# Mutating a nanobody against a pyridoxamine 5'-phosphate oxidase

The target was a protein annotated as pyridoxamine 5'-phosphate oxidase, from a gammaproteobacterium.

Target sequence: MTALNQQEKETFLSELHVGVLSVPQDGRGPLTAPIWYCYAPGESLRIMIGRDSRKAGLLEVGTRVSLCAQNEEPPYSYVTAEGPVESVRPGTDEDILELATRYLGEEDGKAYAESMPTGASLTVTIRPETWLAVDYSRR

Starting nanobody (VHH): QVQLVESGGGLVQPGGRLRLSCAASGFTRPILRMQWYRQSPGTERELVAAIAIMMGITDYGDSVKGRFTISRDNAKTTVYLEMNSLKPEDTATYYCSALAGRTQYWGRGTQVTVSS

The predicted pose of the binder on its target:
């Protein structure tokens, strides 16, 4: 029975998944929501959020968050990466276009990105430090 | 058959609250963005609020920012507009709209009237 190694965890997270972000809240369960993300092995996670969103009010540099990616069909696997918010910056049109085309394809992604208001988003990077992975197909 | 059905409109006193709902059905393409617009007689429709699906990016008209909140249920088939601190100037027909693929769809509207 072999656990996922670090390269396998990073490769899984880099594949196309809708992630689930979990953000701590004082005195409440974490704020948990599905989210689009970008990730390449060895790099930081990158997400986008609305400037006026509840997530924006909770995320500042140093806030520790978790992002879980999973496959949706048996045999199941998941990978969670946990770490601090590394940066929060104004979102750019290029950031939106990259995420939209990744999840929607070139044509629909471009239409989606073009529909977005200027200046309404933040780009957040998260440094993965702690990893949890389960692959139920390995026994 | 694509449908957007608004509900929750009505008569409310100034300073009051109201919650609009928009139920989406019959879409064969993913809904990418949902919006609320409003229109008073003799005026152009104006954006009230919008939410980008998955990114969760919201946008609000200047006159409603801080008072209105757009949200979506977890099933992603219903979107809401929570309207707080309502003013007579908010009186209008409120329309739900959705971007699916590259096509914009519209509901029939629901009336909101704010008066004493």
């Amino acid at each position: 029975m072999t656990a996922l190694n670090q390269q396998e965890k990073e490769t899984f997270l880099s594949e196309l998944h809708v992630g689930v972000l979990s953000v701590p809240q004082d005195g409440r369960g974490p704020l948990t929501a599905p989210i689009w993300y970008c990730y390449a092995p060895g790099e930081s996670l990158r997400i986008m959020i609305g400037r006026d969103s509840r997530k924006a009010g909770l995320l500042e540099v140093g806030t520790r968050v978790s992002l879980c990616a999973q496959n949706e069909e048996p045999p199941y696997s998941y990978v969670t990466a946990e770490g601090p918010v590394e940066s929060v910056r104004p979102g750019t049109d290029e950031d939106i276009l990259e995420l939209a085309t990744r999840y929607l394809g070139e044509e629909d992604g471009k239409a989606y990105a073009e529909s977005m208001p200027t200046g309404a988003s933040l780009t957040v990077t998260i440094r993965p430090e702690t990893w949890l992975a389960v692959d139920y197909s390995r026994r | 058959q694509v449908q957007l059905v608004e509900s929750g409109g009505g008569l409310v006193q100034p300073g009051g609250r109201l919650r609009l709902s928009c139920a989406a059905s019959g879409f064969t393409r993913p809904i990418l963005r949902m919006q609320w617009y409003r229109q008073s007689p003799g005026t152009e429709r104006e954006l009230v609020a919008a939410i980008a699906i998955m990114m969760g990016i919201t946008d609000y008209g200047d006159s409603v920012k801080g008072r209105f909140t757009i949200s979506r249920d977890n099933a992603k088939t219903t979107v809401y507009l929570e309207m707080n601190s309502l003013k007579p100037e908010d009186t209008a027909t409120y329309y739900c709209s959705a971007l699916a693929g590259r096509t914009q769809y519209w509901g029939r509207g629901t009336q909101v009237t704010v008066s004493s």

The site comprised strand residues Ala33 to Ile35 and Met48 to Gly50, helical residues including Lys55 and several between Ile96 and Ser115, and loop residues such as Trp36, Met116 and Pro117. Numbering is sequential along each chain, without an antibody scheme.

All structures were computed, and every verdict on binding came from a prediction rather than a measurement. Each variant was built on and compared with the best design so far, termed the template. The first template, the starting nanobody, had no reliably predicted placement on the target.

## R102G

The CDR3 mutation R102G was disfavored by the calculation. It removed a long, charged side chain, but neither design was placed reliably, so no contact could explain the result.

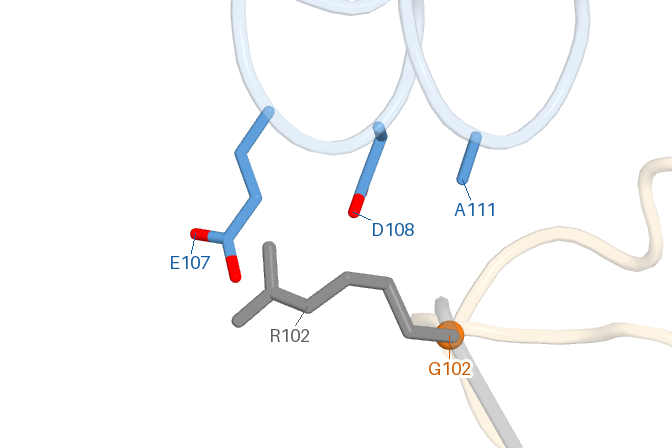
R102G beside target Glu107, Asp108 and Ala111, with the old side chain gray, the new orange and the target's residues blue. Each close-up shows one of several predicted models, with close polar atoms joined by dashes; only those that persist from model to model count as bonds in the text.

## I53F and I57L

The calculation disfavored I53F with I57L. These CDR2 mutations changed hydrophobic size and branching, but the binding mode remained too uncertain to interpret.

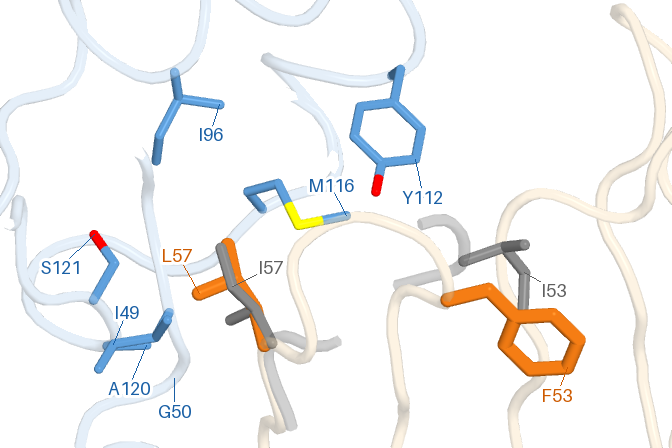
I53F and I57L, with target residues including Gly50, Ile96 and Tyr112.

## R29V and I57L

Pairing R29V in CDR1 with I57L was also disfavored. A positive charge was removed, though without a dependable complex neither mutation could be blamed.

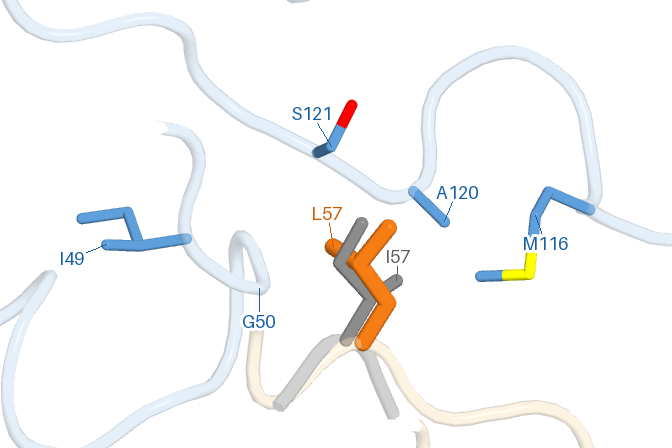
I57L, with target Ile49, Gly50, Met116, Ala120 and Ser121.

## G56Y

G56Y, in CDR2, was favored by the calculation and became the template. A defined complex emerged, in which Tyr56 lay against target Ala33 and Lys55, hydrogen-bonded to the backbone of Pro34 and made a main-chain hydrogen bond with Gly50. Tyrosine offers a broad ring and a polar tip, and is less flexible than glycine, so it probably helped anchor the loop.

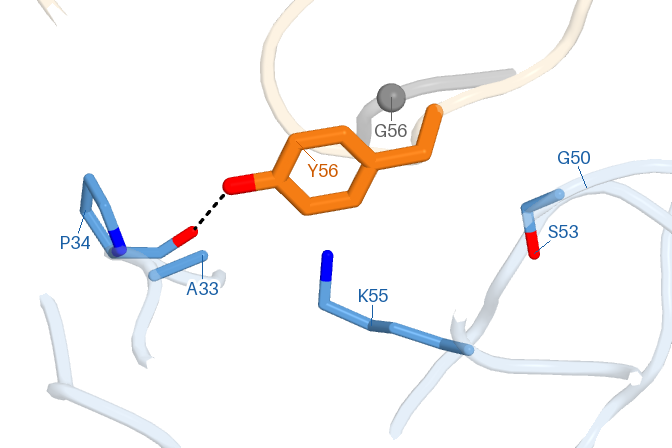
G56Y, with target Ala33, Pro34, Gly50, Ser53 and Lys55.

## R33L and Y56G

R33L combined with the reversion Y56G was strongly disfavored. In the template, binder Arg33 had rested on target Ser115 and hydrogen-bonded to its backbone, which a leucine side chain cannot do. The complex became uncertain again, as in every earlier design with Gly56, so the cost of R33L itself was unknown.

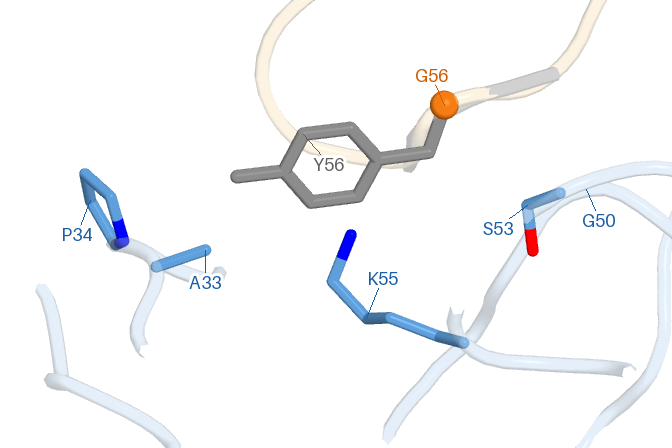
Y56G, with target Ala33, Pro34, Gly50, Ser53 and Lys55.

## R29Y and L32M

The calculation was indifferent to the CDR1 pair R29Y and L32M, and the template was kept. Tyr29 made no lasting contact where arginine had formed a salt bridge with target Asp108. Met32 retained leucine's contacts with target Leu104 and Tyr112 and also reached Trp36. A loss and a gain may have cancelled.

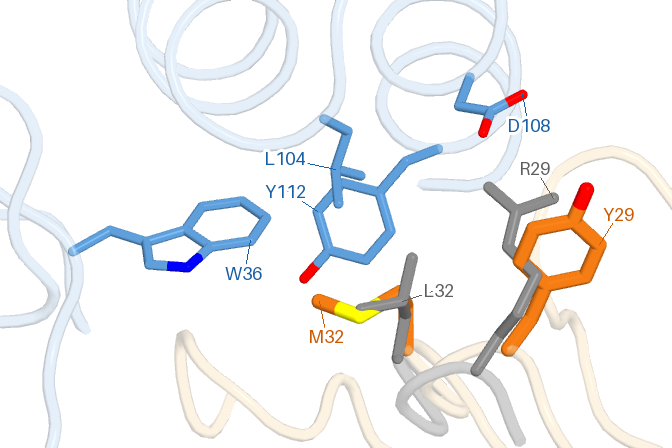
R29Y and L32M, with target Trp36, Leu104, Asp108 and Tyr112.

## L32Y and R102H

L32Y with R102H was neither favored nor disfavored, and was not retained. Tyr32 touched the same target residues as leucine, Leu104 and Tyr112. His102 gave up arginine's salt bridges to target Glu107 and Asp108 but still touched and hydrogen-bonded to Glu107, suggesting that a polar partner might suffice there.

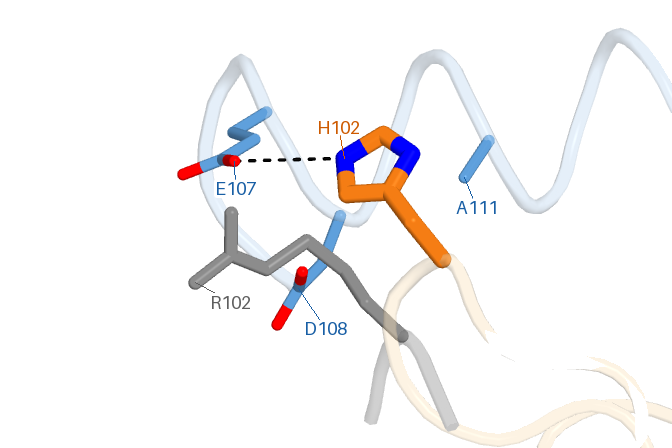
R102H, with target Glu107, Asp108 and Ala111.

## R33K and M55F

The calculation favored R33K with M55F, and both entered the template. Lys33 preserved the hydrogen bond to the backbone of target Ser115, though with less packing. Phe55 kept methionine's main-chain bond to target Gly50 and its contacts with Trp36, Ile96, Leu99 and Tyr112, and added Met48. Elsewhere, binder Leu32 gained a backbone hydrogen bond to Tyr112, while Ile57 left Met116 and Ala120. The ring plausibly filled this hydrophobic pocket better, although the mutations were not separated.

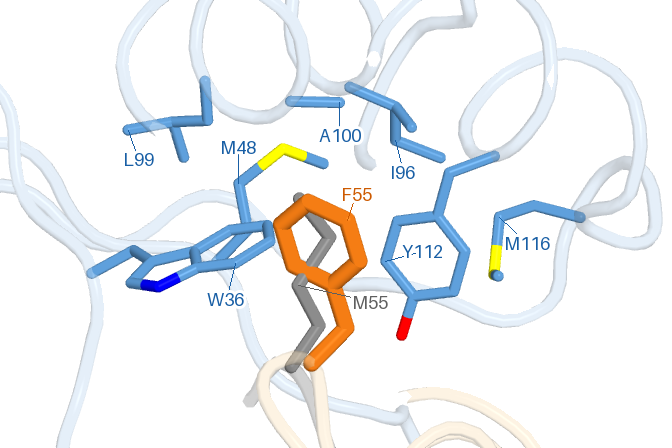
M55F, with target residues including Trp36, Met48, Ile96, Leu99 and Tyr112.

## L32M and T58Y

L32M with T58Y was strongly favored, giving a new template. Met32 again added target Trp36 to its contacts with Leu104 and Tyr112, although leucine's backbone hydrogen bond was lost. In CDR2, Thr58 had only grazed target Asp52 and Ala120, and Tyr58 found no consistent partner. Methionine's flexible reach may have helped, but these contacts did not explain so large a gain, and neither mutation was tested alone.

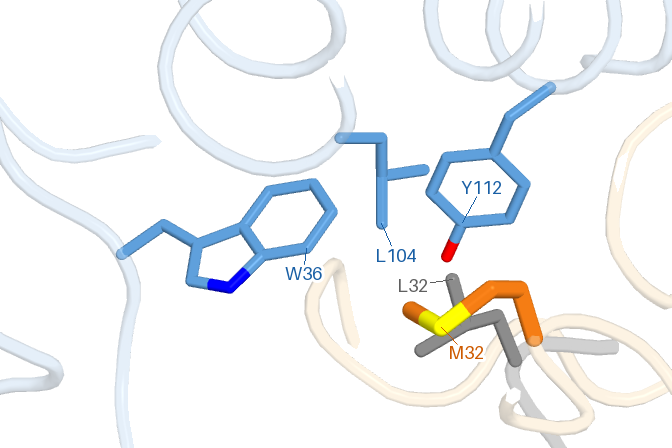
L32M, with target Trp36, Leu104 and Tyr112.

## K33Y and M54V

K33Y with M54V was heavily disfavored by the calculation. Tyr33 lost the hydrogen bond to target Ser115 and merely brushed the surface. Met54 had spanned target Pro34, Ile35 and Trp36, whereas the shorter valine reached only Trp36. Binder Ile53 and Tyr56 also lost hydrogen bonds, and Phe55 lost target Ile96. Despite new contacts at binder positions 57 and 58, CDR2 appeared less well seated.

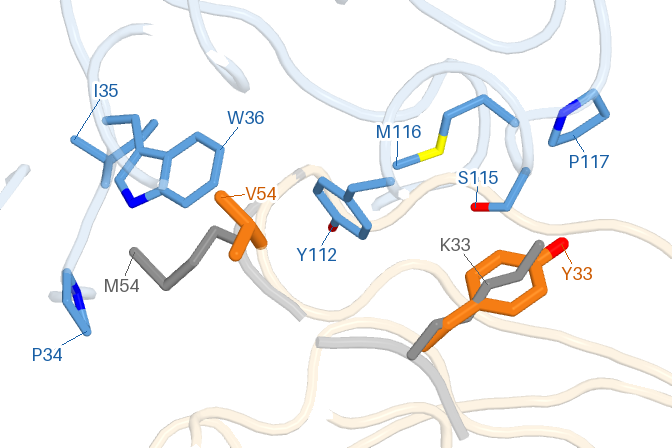
K33Y and M54V, with target residues including Pro34, Ile35, Trp36 and Ser115.

## F55V and L99W

The calculation strongly disfavored F55V with the CDR3 mutation L99W. In this template, Phe55 contacted target Trp36, Met48, Ile96, Leu99, Ala100 and Tyr112; valine kept only Trp36 and the main-chain bond to Gly50. Binder Leu99 had leaned on target Tyr112, but tryptophan made no stable contact. Both changes removed hydrophobic packing, which new contacts elsewhere in CDR2 apparently could not replace.

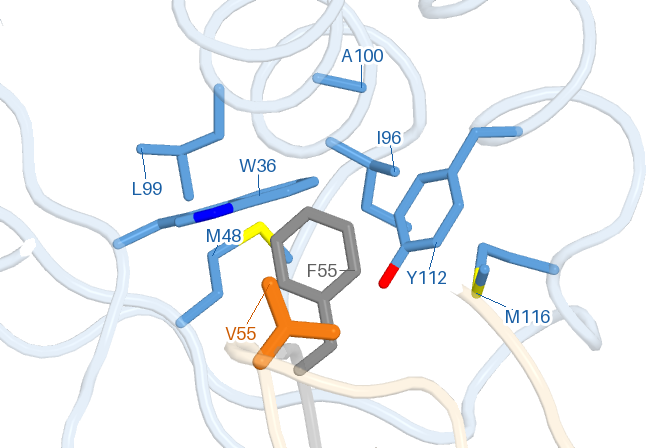
F55V, with target residues including Trp36, Met48, Ile96, Ala100 and Tyr112.

## G101I

On its own, G101I in CDR3 was disfavored. Glycine had skimmed target Asp108 and Ala111, whereas isoleucine pressed a nonpolar group against the charged Asp108. Binder Met32 and Tyr58 gained contacts, but Ala52 and Leu99 both lost their packing against target Tyr112, suggesting that the added bulk shifted the loops.

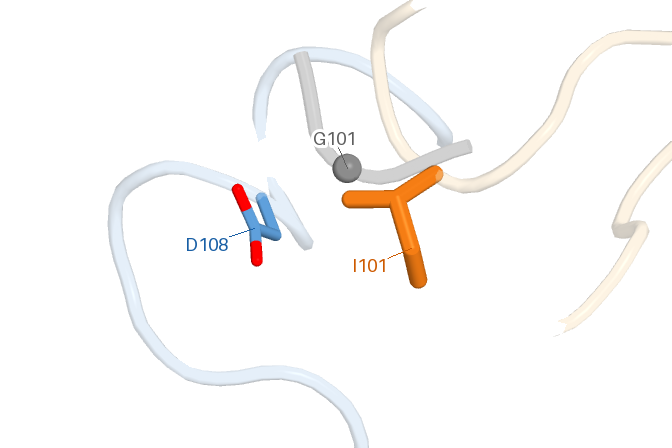
G101I, with target Asp108.

## F55L and I57L

F55L together with I57L was disfavored by the calculation. Leu55 held target Gly50, Met48 and Tyr112 and picked up Met116, but lost Trp36, Ile96, Leu99 and Ala100. Leu57 added target Gly50 and Ala120 to isoleucine's contact with Pro117. That wider contact seemed insufficient to offset a less completely filled pocket.

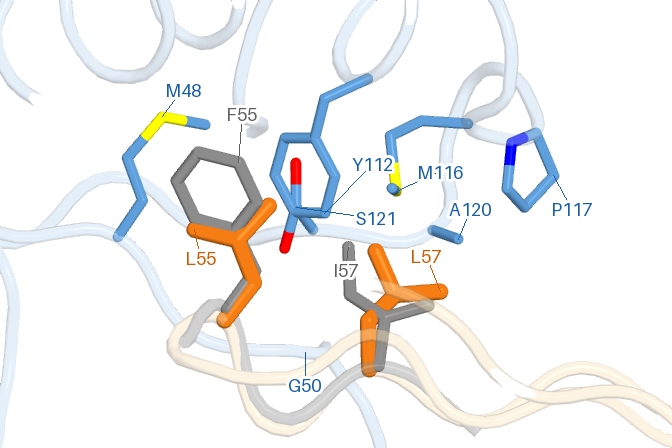
F55L and I57L, with target residues including Met48, Gly50, Tyr112 and Pro117.

## K33R and Y56R

The calculation disfavored K33R with Y56R. Arg33 kept the hydrogen bond to target Ser115 and packed against it. Arg56 lost tyrosine's bond to target Pro34 and brought a positive charge close to Lys55, where the ring had rested. Binder Ile53 also lost its bond to Tyr112, and Met54 its contact with Pro34. Charge repulsion was a likely contributor, though it was not isolated.

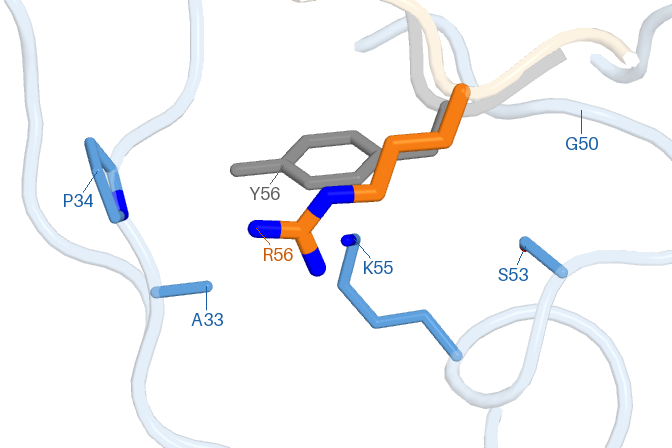
Y56R, with target Ala33, Pro34, Gly50, Ser53 and Lys55.

## I53P and F55L

I53P with F55L was strongly disfavored. Proline, which lacks an amide hydrogen and constrains the chain, lost the backbone hydrogen bond from binder position 53 to target Tyr112. Leu55 kept only Tyr112 and the bond to Gly50. Binder Ala52 also lost Tyr112, and Met54 lost Pro34 and Ile35. The penalty exceeded that of the earlier F55L variant, consistent with proline distorting CDR2.

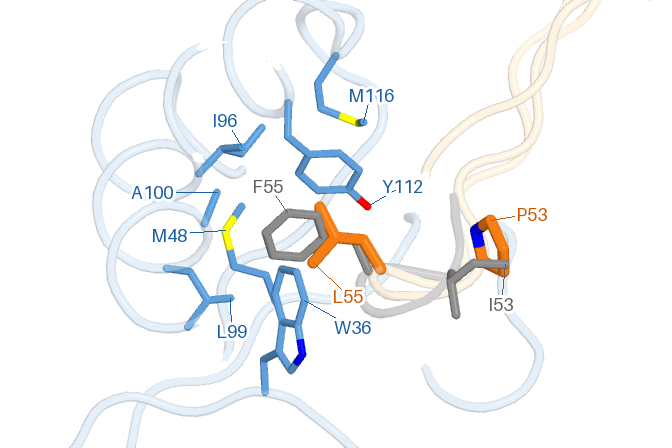
I53P and F55L, with target residues including Trp36, Met48, Ile96 and Tyr112.

## What the target asked of a binder

The best design carried L32M, R33K, M55F, G56Y and T58Y. It had a confidently predicted interface and was strongly favored over the start.

Final sequence: QVQLVESGGGLVQPGGRLRLSCAASGFTRPIMKMQWYRQSPGTERELVAAIAIMFYIYDYGDSVKGRFTISRDNAKTTVYLEMNSLKPEDTATYYCSALAGRTQYWGRGTQVTVSS

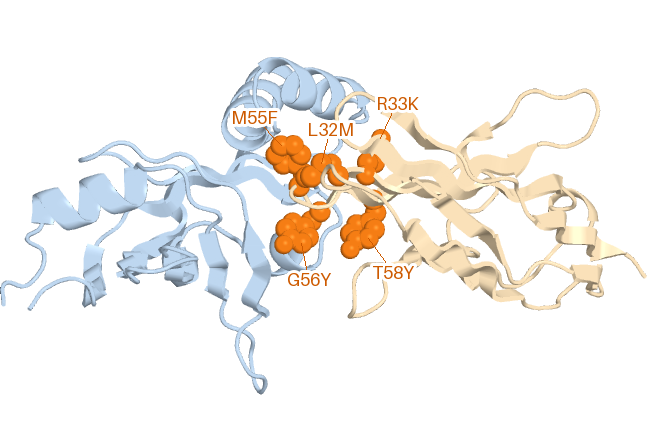
The final complex, with the target pale blue, the binder pale orange and side chains differing from the start as orange spheres.

The predictions favored an interface centered on CDR2. The clearest evidence was for binder Tyr56, with its ring against target Lys55 and a hydrogen bond to Pro34. Paired mutations pointed to a large aromatic at binder position 55 for the hydrophobic pocket, a long nonpolar side chain at 54 along target Pro34 to Trp36, and an available backbone hydrogen bond at 53.

Around this core, the preferred design placed binder Met32, Ala52 and Leu99 against target Tyr112, and a long hydrogen-bond donor at 33 toward Ser115. Binder Arg29 and Arg102 complemented target Asp108 and Glu107, although variants lacking either salt bridge could match their template. Tyr58 was retained without an evident role.

The calculations argued against bulk at binder position 101 and, less directly, against glycine or positive charge at 56, small aliphatic side chains at 54 and 55, and proline at 53.